The target was transmembrane and TPR repeat-containing protein 1-like from rosids, possibly a single domain of it.

Target sequence: MDRCGEGEAVIKRLEDALQVAEEENKAKEARDVKLIMAQVQFLQKNVEDALNSYNELVKEDPKDFRPYFCRGMIYSLLDWNAEATEQFEKHRQLLLKKFEVDGYLRKPFSRVKVFGSDEN

Starting minibinder sequence: DDDKEEFKEIIRELKKAYKDLKKEAIKELKDEDDEEDKDFKKEIIEINALLVRILMKKVDDDDDDDDDDDGDLKLAIFVIRFLILNLLALLERR

A model of the two together, with the target as the first chain:
């Protein structure tokens, strides 16, 4: 029987936060929680559930850069490299459009060649 | 292994970026007028920080000689990047 005490605490806090956001009709906040909950589903090895959750989150807001990154992550870890590349490219396009990412996120990642991004 | 050392350096850089961004997010919460929004953002930031702590504990615990560490290090990199993206979204929304 599997136990993860800190993991259970995270899940309970997320469930409570989601309930509050939904009761107050705060759709953007509920979305923030749902994205983290899907990540936790993946960390619990519930890969299909996590992908289904990210698929629904994309349908809900196709302009959100986050679920594309998360699907890209899952596909990359499964060695589905073509699918991962497609998701990361969409993520990058949306992120660049929204944040001028070269200024903020690029600096921490500029020295990182993680998970087959570019072949130099 | 050189790959392990490269992943660990990436994680160190990501942790620094996360900490800097969290510090900025907390600073901006101080200026937030809406107490409900302030409380929600604080809870999300604390949940994110707890996830980072859980993830780093798993990476550190049994990793000296085990090749499975490469998979855990890759996962850690992705999850920290995701958590950074969440903090950015919280900051941009306001």
């Amino acid at each position: 029987m599997d136990r993860c005490g800190e993991g259970e605490a995270v899940i309970k806090r997320l469930e409570d936060a989601l309930q509050v956001a939904e009761e107050e009709n705060k759709a953007k906040e509920a979305r923030d929680v749902k994205l983290i909950m899907a990540q936790v589903q993946f960390l619990q090895k519930n890969v299909e559930d996590a992908l289904n959750s990210y698929n629904e989150l994309v349908k809900e807001d196709p302009k959100d850069f986050r679920p594309y990154f998360c699907r890209g992550m899952i596909y990359s870890l499964l060695d589905w490299n073509a699918e991962a590349t497609e998701q990361f490219e969409k993520h990058r396009q949306l992120l660049l459009k929204k944040f001028e990412v070269d200024g903020y996120l690029r600096k921490p990642f500029s020295r990182v060649k993680v998970f087959g991004s570019d072949e130099n | 292994d050189d790959d392990k050392e490269e992943f660990k350096e990436i994680i160190r850089e990501l942790k620094k970026a996360y900490k800097d961004l969290k510090k900025e997010a907390i600073k901006e919460l101080k200026d937030e007028d809406d107490e409900e929004d302030k409380d929600f953002k604080k809870e999300i930031i604390e949940i994110n920080a707890l996830l980072v702590r859980i993830l780093m504990k798993k990476v550190d615990d049994d990793d000296d000689d085990d090749d499975d560490d490469d998979g855990d290090l890759k996962l850690a990199i992705f999850v920290i990047r995701f958590l950074i993206l969440n903090l950015l979204a919280l900051l941009e929304r306001r």

All structures and effects on binding below were computed, and are plausible estimates rather than measurements.

E46P+F82L+E92Q seemed to diminish predicted affinity sharply relative to the starting design. In binder helix 2, proline removed a salt bridge to target R13 and probably strained the helix. In helix 3, the smaller L82 still met target Q39, F69 and C70 but no longer reached L35 or I36, while position 92 moved from target K98 to F99. The costs of the three swaps could not be separated.

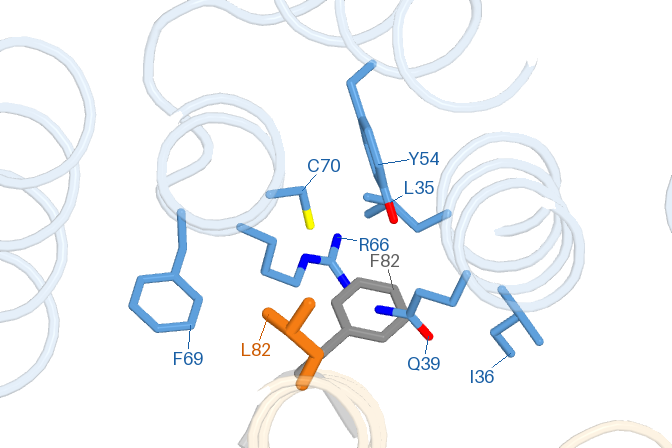
F82L beside target L35, I36, Q39, F69 and C70, with the old side chain gray, the new one orange and target residues blue. These views use one predicted model apiece and draw its polar contacts as dashes; the text counts only contacts that most of the models share.

L21F+I44R+L85I on the target: probable severe impairment. Binder F21, in helix 1, gained contact with target P108, and R44, in helix 2, formed salt bridges to target E29 and D32. In helix 3, I85 kept target F65 and F69 but exchanged H91 for R66. The β-branched isoleucine may have fitted this aromatic patch less well than leucine, and the new charge pairs did not rescue the mutant.

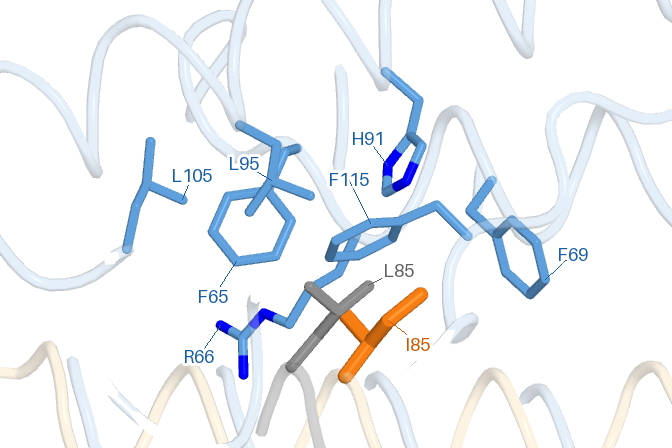
L85I with target F65, R66, F69 and H91.

The bottom line on F78Q+L85M+E92A was poorer predicted binding. Binder F78, in helix 3, had lain against target F69, M73, S76, L77, F88 and F115, of which glutamine retained only F69 and M73. M85 preserved the leucine's contacts and added target F115, while A92 only grazed target K98 and D102. Losing a large ring from a hydrophobic site was a plausible cause.

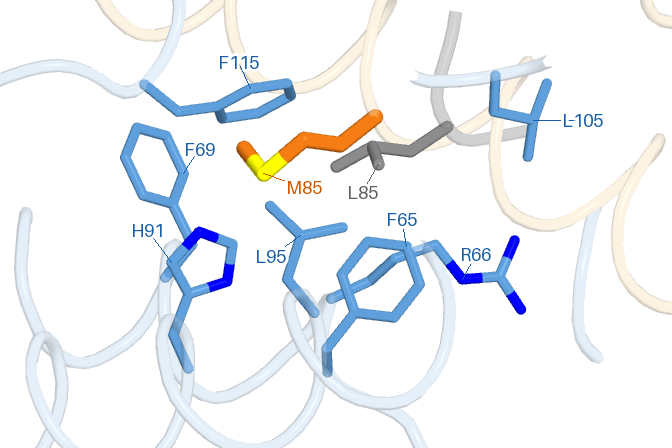
L85M with target F65, F69, H91 and F115.

E43Y+F78M+E92Y appeared to weaken modelled binding greatly. The mutant could not be placed reliably on the target, so its contacts could not be interpreted. The swaps removed the acid that had paired with target R13 from binder helix 2, the ring at binder position 78, and the glutamate that had rested against target K98.

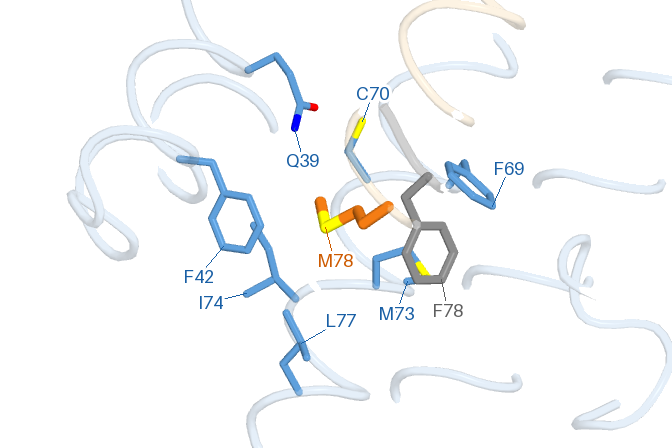
F78M with target F69, M73 and L77.

For I10Q+G71M+L83N, the prediction was an improvement, and this mutant replaced the starting design as the best design so far. Binder M71, in helix 3, reached target L77, where glycine had made no stable contact. Q10, in helix 1, gave up target V114, and position 83 had no lasting partner before or after. Binder F78 shifted from target S76 and L77 toward Q39, F42 and C70. Methionine's added hydrophobic surface and greater helix propensity may have helped, although no swap was tested alone.

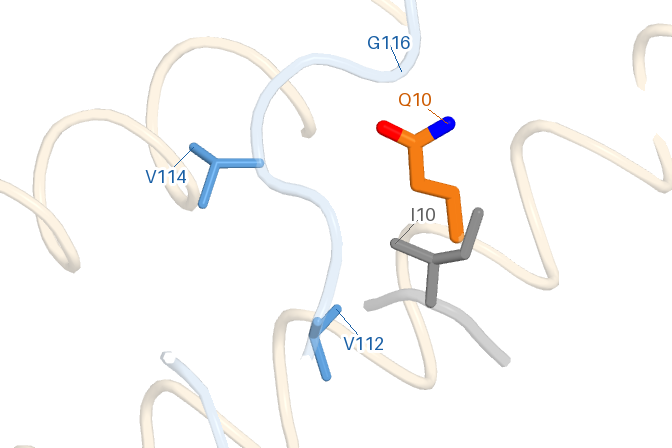
I10Q with target V112, V114 and G116.

The bottom line on F82Y+I84A, made on this new background, was much poorer predicted binding. Binder Y82 hydrogen-bonded to the backbone of target L35 and touched R66 and F69, but lost I36. Its helix 3 neighbor A84 still contacted target F109. The added hydroxyl may have been costly to bury despite finding a partner, or alanine may have given the helix less support than isoleucine.

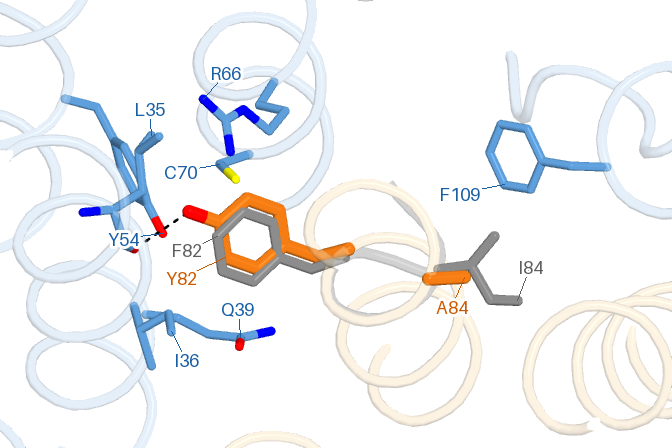
F82Y+I84A with target L35, I36, Q39, C70 and F109.

L21I+D37I seemed to leave predicted affinity about intact and was not carried forward. Binder position 21 lost only a faint contact with target K107. In helix 2, I37 removed a negative charge close to target E29 but merely brushed K26 and E29. Relieving that apparent repulsion brought no evident gain in this combination.

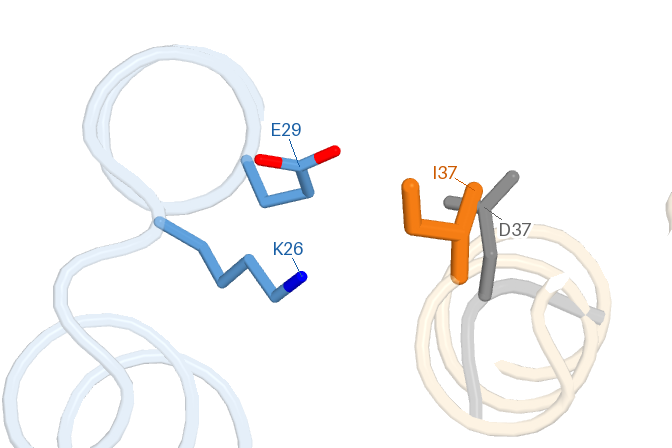
D37I with target K26 and E29.

E24I+L85F+E92Y on the target: probable impairment. In binder helix 1, I24 abolished a salt bridge to target K107. F85 added target L95 to the leucine's partners, and Y92 lay against target K98 and D102 without glutamate's like charge near the latter. However, binder F78, F82 and I84 lost target I74, I36 and F109, respectively, suggesting that the bulkier rings disturbed the seating of helix 3.

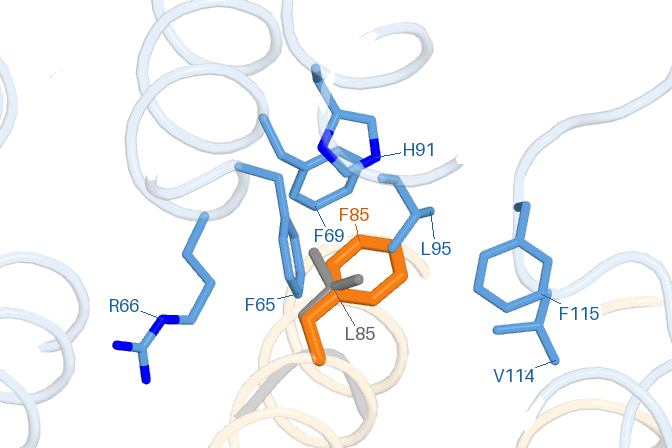
L85F with target F65, F69, H91 and L95.

The bottom line on I44Y+V79H was essentially unchanged predicted binding, and neither swap was kept. Binder Y44 retained target I36 and added D32. In helix 3, where valine had touched target L43, H79 also met F42 and M73 and hydrogen-bonded to Q39. Meanwhile, binder F78 lost target Q39 and F42, so the histidine may have redistributed contacts more than it added to them.

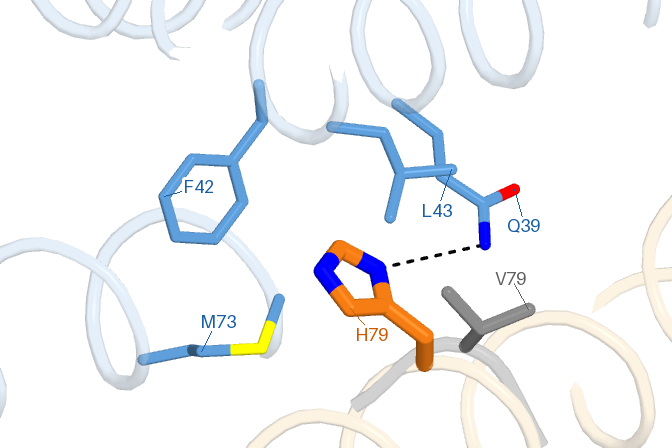
V79H with target Q39, F42, L43 and M73.

E24D+F78Y+F82H appeared to diminish modelled affinity. The shorter binder D24 no longer paired with target K107. Y78 gained a hydrogen bond to target Y54 but lost F69 and I74, and H82 lost target I36. Both rings had become more polar, which probably suited their largely hydrophobic surroundings less well, though the broken salt bridge could also have contributed.

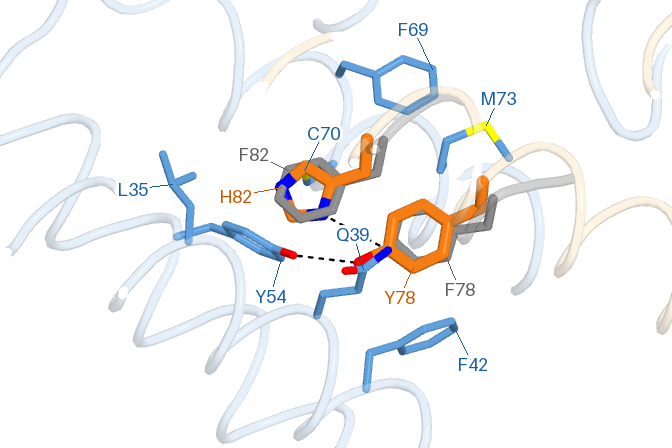
F78Y+F82H with target L35, Q39, F42, Y54, C70 and M73.

For F40L+N86Q, the prediction was an improvement, and both swaps entered the best design so far. In binder helix 2, F40 had touched target E29 and V33, whereas L40 settled among A17, A21, K26 and E29. In helix 3, the longer Q86 kept the hydrogen bond to target R66 and added one to the backbone of D32. Binder D34 and K41 formed salt bridges to target K26 and E29, respectively, while binder E36 lost its bridge to K26. A closer fit of leucine, the reach of glutamine, or both could have explained the gain.

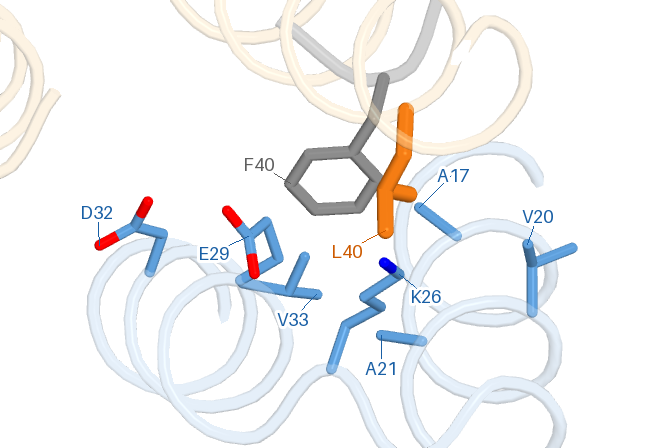
F40L with target A17, A21, K26, E29 and V33.

The bottom line on I54Y+F78A, against that updated design, was poorer predicted binding. Binder A78 retained only target M73, giving up Q39, F42, F69, C70 and I74. In helix 2, Y54 only skimmed target M1 and E6, where isoleucine had sat against E6, and nearby binder L51 lost target V10. Removing the ring probably left its site underfilled, although helix 2 also lost contact.

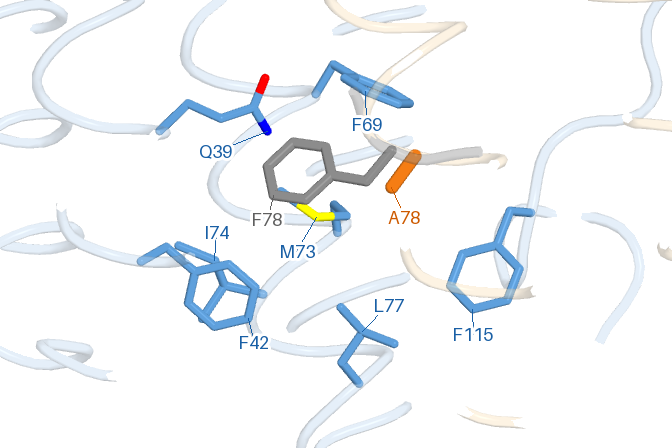
F78A with target Q39, F42, F69, M73 and I74.

E6R+L88M seemed to leave predicted affinity much as it was, and was set aside. Binder position 6, in helix 1, stayed clear of the target. In helix 3, M88 reached target L95, F99, F109 and V112, whereas leucine had only grazed F99. The contacts did not explain why this broader hydrophobic footprint brought no gain.

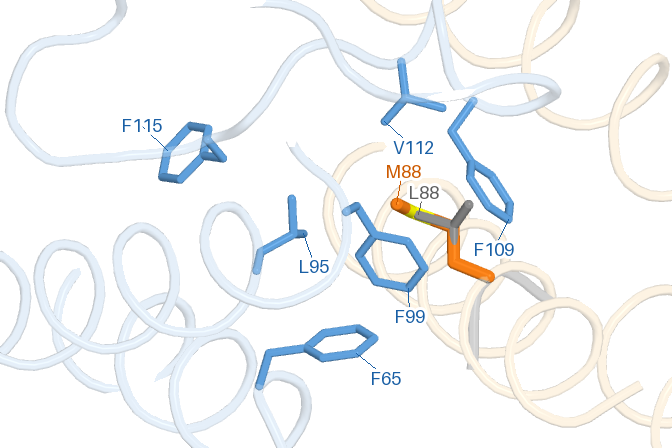
L88M with target L95, F99, F109 and V112.

L50N+L51F+F82Y on the target: probable severe impairment. Binder L50 and L51 had both covered target V10 from helix 2. The polar N50 hardly reached it, and F51 left it for target Q39 and L43 while keeping V40. Y82 retained the phenylalanine's partners and hydrogen-bonded to the backbones of target L35 and I36. Uncovering V10 may have been costly, and for a second time new hydrogen bonds from Y82 accompanied a large predicted loss.

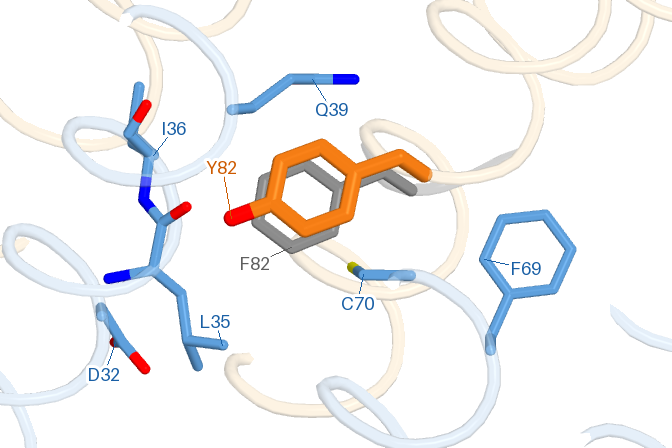
F82Y with target L35, I36, Q39 and C70.

The bottom line on E6R+E36T was about the same predicted binding, so neither swap was adopted. Binder R6 again made no lasting contact. In helix 2, T36 rested against target E24 and removed the like charge that glutamate had placed there. As with D37I, the repulsion may have been mild, perhaps because it was exposed to solvent.

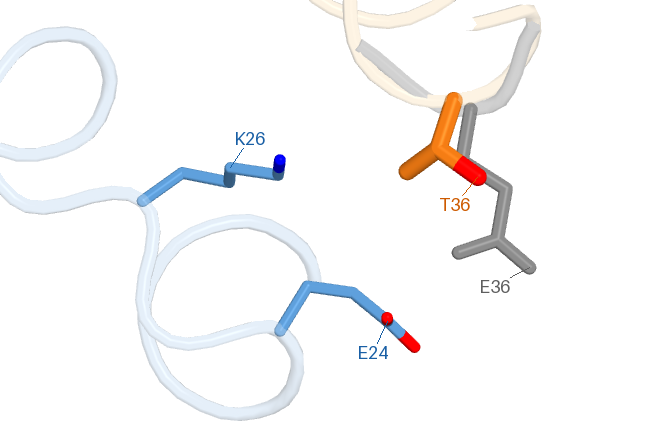
E36T with target E24 and K26.

E6R+A17Q appeared to leave modelled affinity largely intact and was not retained. Both binder positions lay in helix 1 and had lacked stable target contacts. R6 now brushed target N120, and Q17 brushed target R111, V112 and K113. Such glancing contacts near the target's C-terminus probably contributed little.

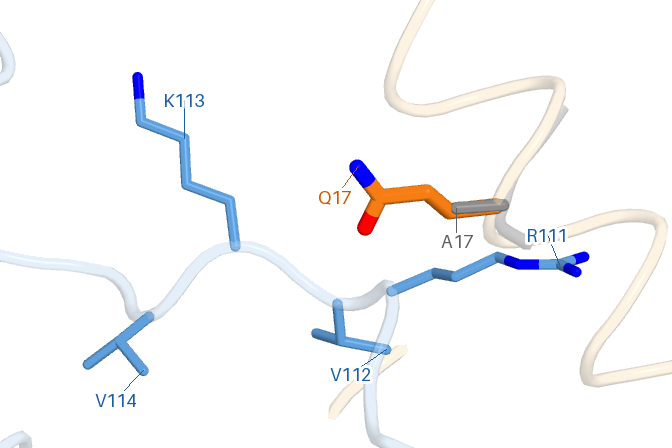
A17Q with target R111, V112 and K113.

The best design overall carried I10Q+F40L+G71M+L83N+N86Q. It was predicted to bind far better than the starting design, and its interface was modelled with confidence.

Final sequence: DDDKEEFKEQIRELKKAYKDLKKEAIKELKDEDDEEDKDLKKEIIEINALLVRILMKKVDDDDDDDDDDDMDLKLAIFVIRFNILQLLALLERR

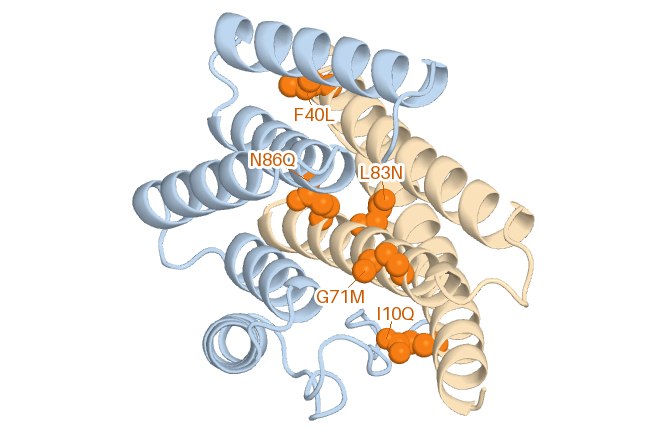
The whole final complex, with the target pale blue, the binder pale orange and the side chains that differ from the start as orange spheres.

The predictions favored a hydrophobic face on binder helix 3, with phenylalanine at 78 against target F42, F69, M73 and I74, phenylalanine at 82 against target L35, I36, Q39 and C70, and leucine at 85 against target F65, F69 and H91. Every mutant that altered one of these fared worse, although always with other swaps present. The same held for binder E92, whose contacts offered no consistent reason. In helix 2, the favored design kept aliphatic I47, L50 and L51 over target V10, L14 and V40.

Around this core, the gains came with mutants containing binder M71 beside target L77, L40 near target A17 and A21, and the amide of Q86 linking target R66 to the D32 backbone. Complementary charges lined the edges, pairing binder D34, K41, E43 and R93 with target K26, E29, R13 and D32, respectively.

The predictions argued against smaller or more polar residues at binder positions 78 and 82, even when they added hydrogen bonds, and against reshaping L85, uncovering target V10 or placing proline within helix 2. Removing like charges at binder positions 36 and 37 or adding contacts with the target's C-terminal region offered no clear predicted benefit.